# Reading a nanobody interface with LptA

The target is LptA, a periplasmic lipopolysaccharide transport protein from Pseudoalteromonas: MTNKTIYKKRFIIAALALISSFNIHAKELIGKVSISADTQQADLKRNIVIFKNNVDINHTDRNIKADLLEVHRRTELGKEKQILIATGNPATFSGKLKDGSPVTASATNIRYDVKAGTLTFKGNAKINQSGQSMSAKTIVYDHLKELITAKKDKDSDQRVHTVLTPVKKETPPVKNEEKNKIGNH

The starting binder is a nanobody (VHH): QVQLQESGGGLVQPGGSLRLSCAASGLTYGAYSMSWYRQAPGKERELVATTFTTTNFIQYADSVKGRFTISRDNAKNTVSLQMNSLKPEDTAVYYCNLEIFGRKGSPDYWGQGTQVTVSS

The predicted pose of the binder on its target:
Amino acid sequence: MTNKTIYKKRFIIAALALISSFNIHAKELIGKVSISADTQQADLKRNIVIFKNNVDINHTDRNIKADLLEVHRRTELGKEKQILIATGNPATFSGKLKDGSPVTASATNIRYDVKAGTLTFKGNAKINQSGQSMSAKTIVYDHLKELITAKKDKDSDQRVHTVLTPVKKETPPVKNEEKNKIGNH
Amino acid sequence: QVQLQESGGGLVQPGGSLRLSCAASGLTYGAYSMSWYRQAPGKERELVATTFTTTNFIQYADSVKGRFTISRDNAKNTVSLQMNSLKPEDTAVYYCNLEIFGRKGSPDYWGQGTQVTVSS
Repeated sequence: MTNKTIYKKRFIIAALALISSFNIHAKELIGKVSISADTQQADLKRNIVIFKNNVDINHTDRNIKADLLEVHRRTELGKEKQILIATGNPATFSGKLKDGSPVTASATNIRYDVKAGTLTFKGNAKINQSGQSMSAKTIVYDHLKELITAKKDKDSDQRVHTVLTPVKKETPPVKNEEKNKIGNH
Repeated sequence: QVQLQESGGGLVQPGGSLRLSCAASGLTYGAYSMSWYRQAPGKERELVATTFTTTNFIQYADSVKGRFTISRDNAKNTVSLQMNSLKPEDTAVYYCNLEIFGRKGSPDYWGQGTQVTVSS
């Protein structure tokens, strides 16, 4: 009995260690969000993780690059919460709409509420979609609703600014195929 | 160039309080941390407290937890250290440090130090 008990303890400890090693990478702890950085530092009591330098965050077709990332993993009641607060010079975002068209943005600070699907860009915030760009102190992108809201803060000098870039008229594809058929001379 | 200016050091009795302040100038922008270190005579420099640009993540040395509080004013790029219940072993030169995060190898900057002396 004692020999079998000791053997079981050692086997269980090894299995627990393997399970612990399997969960060390932040990618699995933050659901389907993958995070790479040079250095990681965690406050387990407050459920906060800090990632320092060369931060690269991937979630489905969305990417954020930054210099510093704070991840809030749980609420005060212990429920799953994934709030990512990225800072950079600038921090950058790229993603896609449902039709596959790209959305890009930059700001000093990017707050990603993963569950809500909401990104908040603050500090020289710029967002670009299909040749249209917007600049404001705060821009909110709701990825699920595909809604972009730009706001001037009450006491800020930075106003909402929109630039429309003329789209080059699509040329008929026959021209390029005719040129190829004729050859280069 | 980034420069750090410390203030608030001095002589206090045991059980007393001091508030240190560190203001950063020439900081254009970025992700950074601001920290307090201290060095007592004949000892190595040690971390006292750290805070970050946009986070509530705060780190304290075990010897100061519950007695010291670090805070920051992002608009002024200033960090403060409220030191309560001071003990003779808190006597040291206190240094402000700023570390910038990014691709440039994370340069850091140091203040000149401010003397804190806890003595009856």

Residues are numbered sequentially along each chain, not by an antibody scheme. Every structure and outcome here comes from computational prediction, so real binding may differ.

The site lies mostly on the target's strands, where I48, I50 and L68 offer hydrophobic surface among polar and charged residues such as Q41, D43, K52, D67 and E70. Loops contribute R46, N53, N54 and G88 to P90. At the start, the binder's CDR1 rests near target T87 to N89, CDR2 reaches from Q41 to E70, and CDR3 lies around N53 and D67.

Each candidate is made from, and compared with, the best design so far, called the reference. Substitutions are always in the binder.

## Candidate 1

What does G102H, in CDR3, do to predicted binding?

Result: Predicted binding is weaker, so the starting design remains the reference. Glycine and histidine both make a backbone hydrogen bond to target N53, so the new ring adds no contact. The pose shifts, perhaps to accommodate it, but the contacts give no clear cause for the loss.

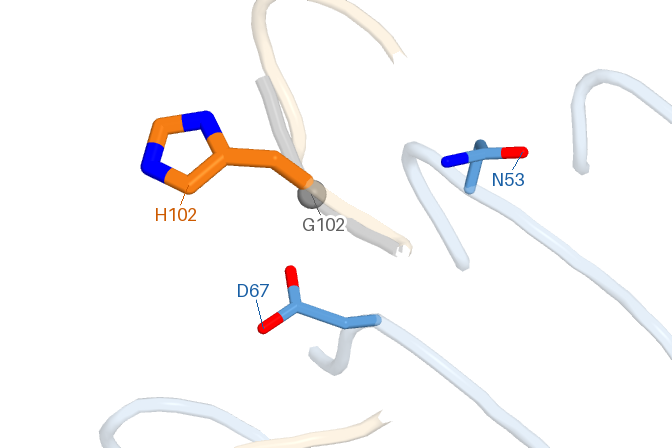
G102H is shown near target N53 and D67, with the old side chain gray, the new one orange and target residues blue. Each close-up shows one of several predicted models, with close polar atoms joined by dashes; only those that persist from model to model count as bonds in the text.

## Candidate 2

How does a hydroxyl added to CDR2 by F57Y affect the design?

Result: The substitution is predicted to be helpful, and this candidate becomes the reference. Phenylalanine lies against target Q41, D43, I48 and I50. Tyrosine keeps all but Q41, reaches R46 and forms a hydrogen bond to D43. Nearby, binder T54 gains contact with target L68, and the backbone of binder I58 bonds to target R46. Tyrosine probably suits this spot because its ring covers the isoleucines while its hydroxyl serves the neighbouring carboxylate.

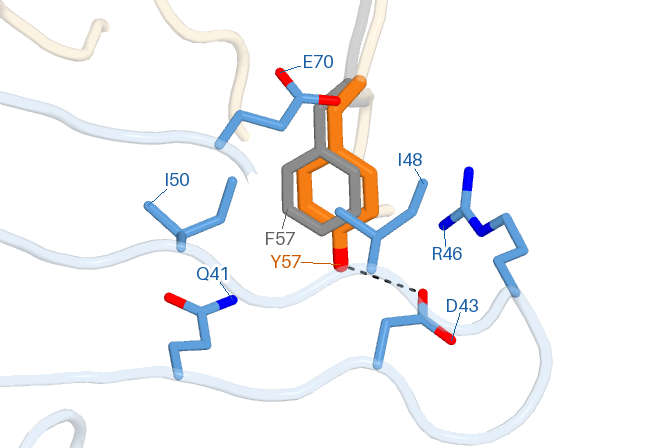
F57Y is shown among target Q41, D43, R46, I48 and I50, with the old binder laid onto the new pose.

## Candidate 3

What about the same change at another CDR2 position, F52Y?

Result: Predicted binding is essentially unchanged, and the reference keeps F52. Either ring sits against target I50, K52 and L68, and tyrosine adds a hydrogen bond to K52. However, the pose moves and binder T54 loses target L68, so gain and loss may cancel.

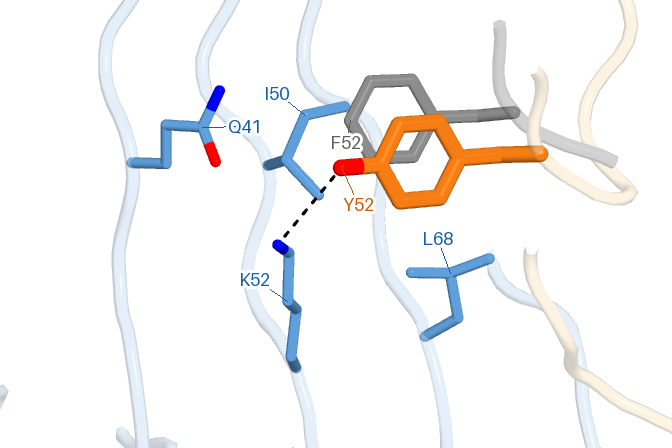
F52Y is shown with target Q41, I50, K52 and L68.

## Candidate 4

What happens when A31W places a large ring in CDR1?

Result: Predicted binding is much weaker, and A31 stays. Alanine nestles against target D67, L68 and T87, whereas the tryptophan variant has no reliable pose. A plausible inference is that there is room for a methyl group but not an indole.

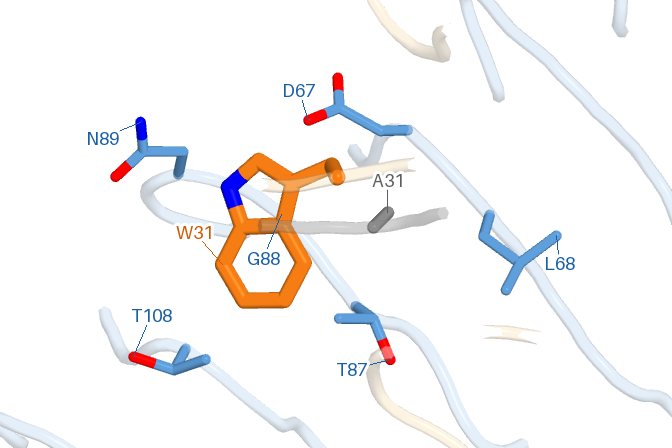
A31W is shown near target D67, L68, T87, G88 and N89.

## Candidate 5

How does the design respond to F101V in CDR3?

Result: This substitution is predicted to be very harmful and is dropped. Phenylalanine spans target K52, N53, D67 and L68. With valine, the binder cannot be placed with any certainty. Valine is also hydrophobic, but its short, branched side chain probably cannot cover the same surface.

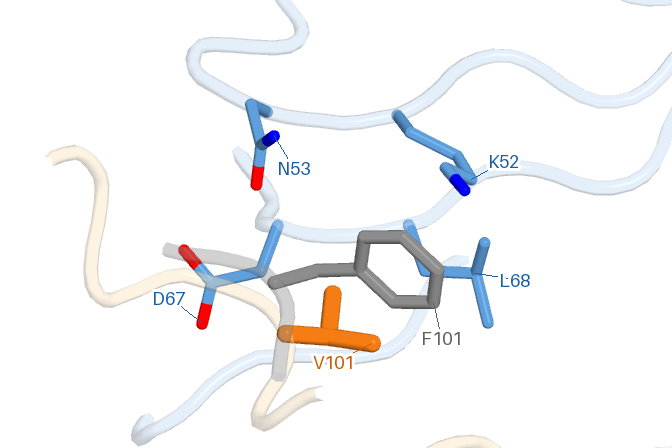
F101V is shown with target K52, N53, D67 and L68.

## Candidate 6

What follows from D108F, which trades a CDR3 charge for an aromatic ring?

Result: The trade is predicted to be harmless but brings no gain, so the reference stands. Aspartate has no lasting contact with the target. In a shifted pose, phenylalanine meets target Y7 and R10, near the N-terminus and outside the main site. Extra contact does not necessarily improve a design.

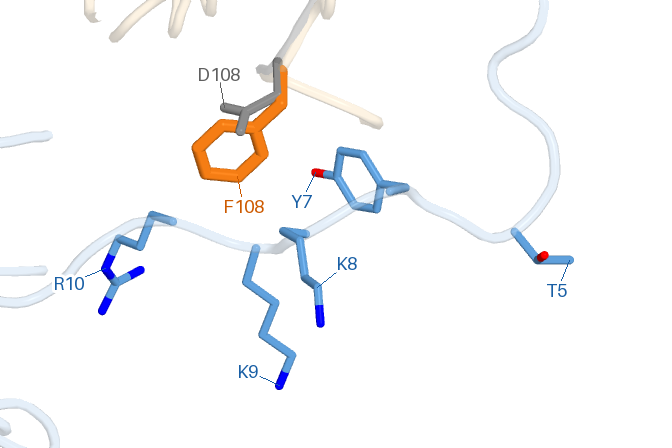
D108F is shown beside target T5, Y7, K8, K9 and R10.

## Candidate 7

What is the effect of removing a CDR1 ring with Y29A?

Result: Predicted binding stays about level, and Y29 is retained. In the reference, this tyrosine leans on target T108. Alanine only grazes target N89, and the pose changes. The ring's contact therefore seems dispensable.

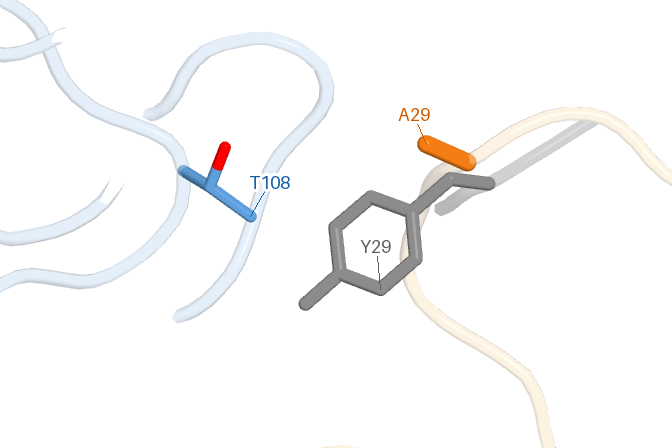
Y29A is shown with target T108.

## Candidate 8

How do F52M and Y57V fare together in CDR2?

Result: The pair makes predicted binding far weaker, and neither is kept. Methionine holds target I50 but gives up K52 and L68. Valine loses the hydrogen bond to target D43 and merely brushes R46, I48, I50 and E70. Binder T54 also leaves target L68, while binder K65 comes close to the like-charged target K45. Thinner coverage of the hydrophobic patch is a likely cause, though the loss cannot be divided between the substitutions.

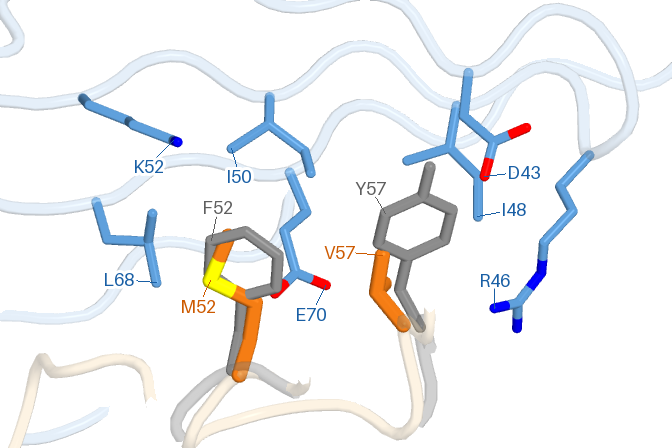
Y57V and F52M are shown among target D43, R46, I48, I50, K52 and L68.

## Candidate 9

What comes of combining Y57P in CDR2 with N97A at the base of CDR3?

Result: The combination is predicted to be severely harmful, leaving the reference as it is. No dependable pose emerges. Proline lacks the aromatic ring and hydroxyl that engage target D43, R46, I48 and I50, and it constrains the backbone. That makes it a natural suspect, but N97, despite having no stable target contact, could support the loop.

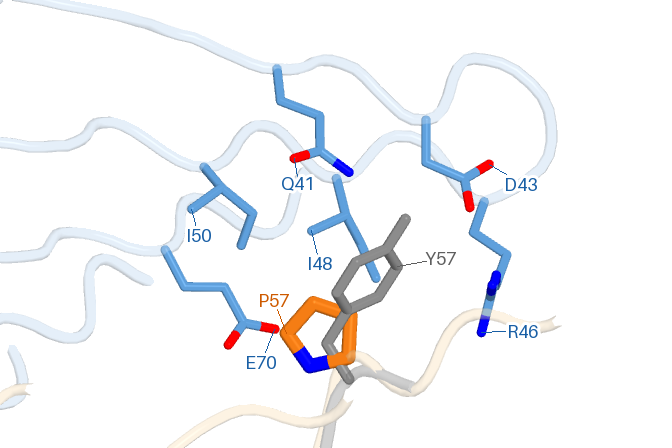
Y57P is shown near target D43, R46, I48 and I50, with the variant laid onto the earlier design's pose.

## Candidate 10

What happens when two glycines are replaced, by G30S in CDR1 and G102R in CDR3?

Result: Predicted binding is stronger, and both substitutions enter the reference. G30 skims target T87, and serine extends that light touch to G88 and T108. R102 keeps the backbone hydrogen bond to target N53, while binder R103 gains one to target N54. Replacing glycines may steady the loops, but histidine at 102 is predicted to be harmful, so that cannot be a general rule. Neither substitution can take the credit alone.

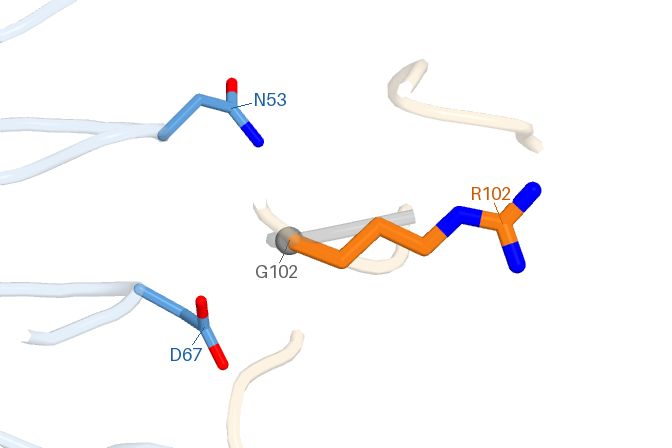
G102R is shown near target N53 and D67.

## Candidate 11

How does P107L, further along CDR3, affect predicted binding?

Result: It is predicted to be helpful, and L107 is carried forward. Neither proline nor leucine makes a persistent target contact, and binder R103 even loses its backbone bond to target N54. The contacts do not explain the gain, though removing proline might let the loop settle differently.

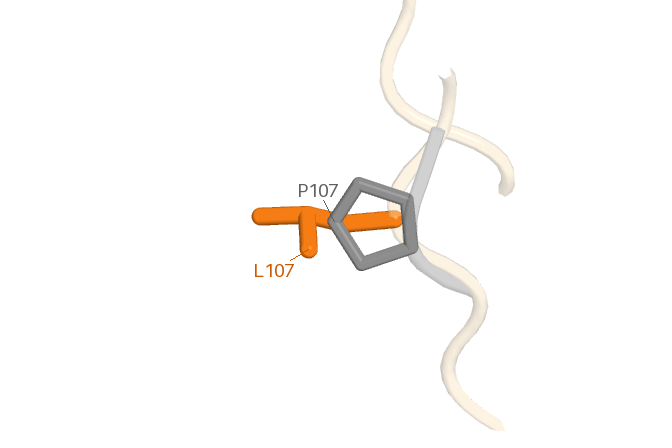
P107L is shown with no target residue close enough to be drawn.

## Candidate 12

What does exchanging one positive residue for another, R103K, do in CDR3?

Result: Predicted binding is about the same, so R103 remains. In the current reference, arginine forms a salt bridge with target D67 and a hydrogen bond to the backbone of target P90. Lysine loses these, and its backbone bonds to target N54 instead. The salt bridge looks attractive but appears replaceable.

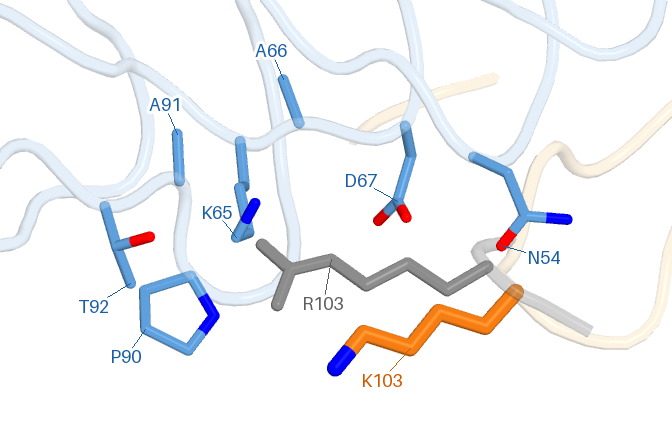
R103K is shown with target N54, K65, D67, P90 and T92.

## Candidate 13

What does Y57F do now that CDR1 and CDR3 have changed?

Result: The reversal weakens predicted binding, and tyrosine stays. Phenylalanine still touches target D43 and I50, but loses R46, I48 and the hydrogen bond to D43. This agrees with candidate 2 and suggests that the hydroxyl helps seat the whole ring.

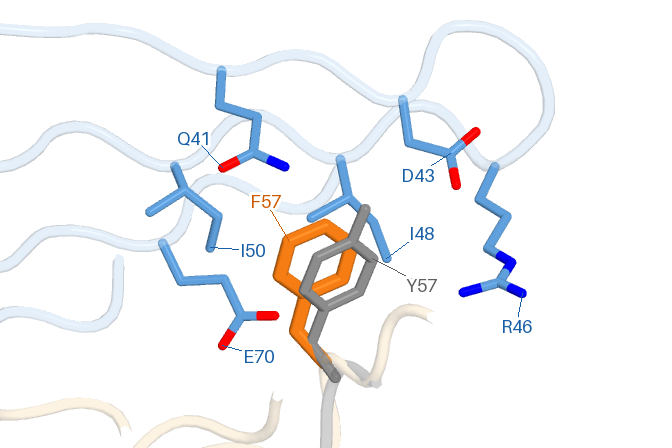
Y57F is shown among target D43, R46, I48 and I50.

## Candidate 14

How does the flexible side chain introduced by Y57M compare?

Result: Methionine is predicted to be harmful and is not adopted. It keeps the hydrophobic contacts with target I48 and I50 but loses D43 and R46. Covering the isoleucines alone seems insufficient to match tyrosine.

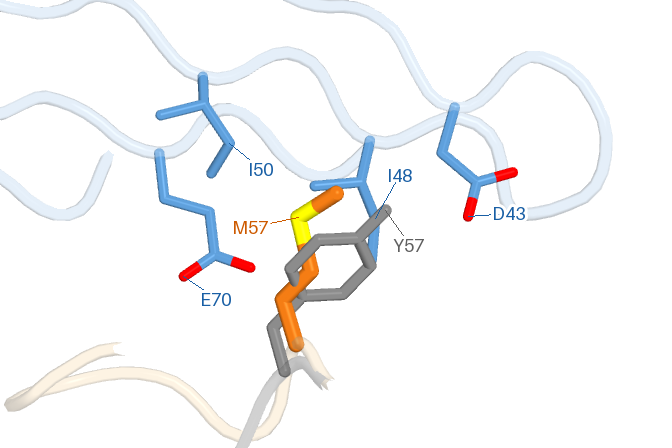
Y57M is shown near target D43, I48, I50 and E70, with the old binder laid onto the new pose.

## Candidate 15

What results from S106N, a swap of polar residues in CDR3?

Result: Predicted binding is weaker, so S106 stays. Serine forms a hydrogen bond to target N53, while asparagine makes only glancing contact with it. The longer side chain probably places its polar atoms poorly for that bond.

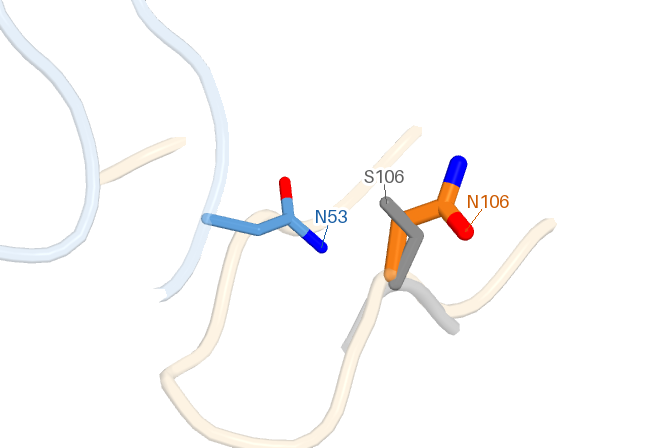
S106N is shown beside target N53.

## What the predictions favor

The best design is candidate 11, carrying G30S, F57Y, G102R and P107L: QVQLQESGGGLVQPGGSLRLSCAASGLTYSAYSMSWYRQAPGKERELVATTFTTTNYIQYADSVKGRFTISRDNAKNTVSLQMNSLKPEDTAVYYCNLEIFRRKGSLDYWGQGTQVTVSS

Its predicted binding is much stronger than that of the starting design, although the modelled interface is only moderately certain.

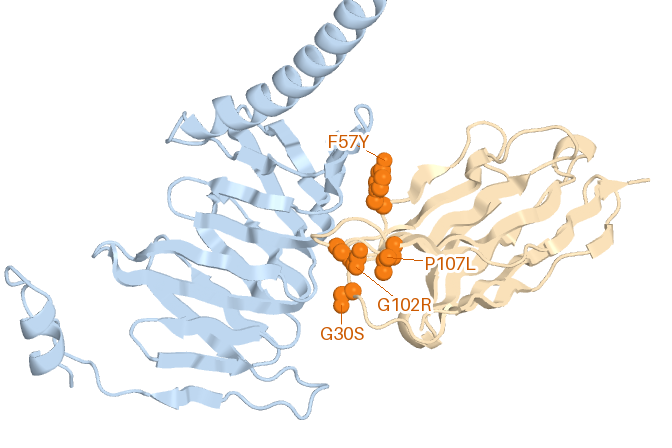
The final complex is shown with the target pale blue, the binder pale orange and side chains that differ from the start as orange spheres.

The predictions favor aromatic rings over the target's hydrophobic patch. Binder position 57 does best with tyrosine, which covers target I48 and I50 and bonds to D43. Position 101 favors phenylalanine across target K52, N53, D67 and L68. Position 52 accepts phenylalanine or tyrosine against target I50, K52 and L68.

Around these rings, small residues are favored: alanine at binder 31, and serine at 106 for its bond to target N53. Position 103 takes arginine or lysine. S30 and R102 are supported only as a pair, and the benefit of L107 is unexplained. Binder T55 and Q59 form hydrogen bonds to target E70 and Q41 respectively, but their importance is untested.

The predictions argue against tryptophan at binder 31, histidine at 102, asparagine at 106, and smaller or non-aromatic replacements at 57 and 101. Peripheral contacts from binder positions 29 and 108 appear to offer little.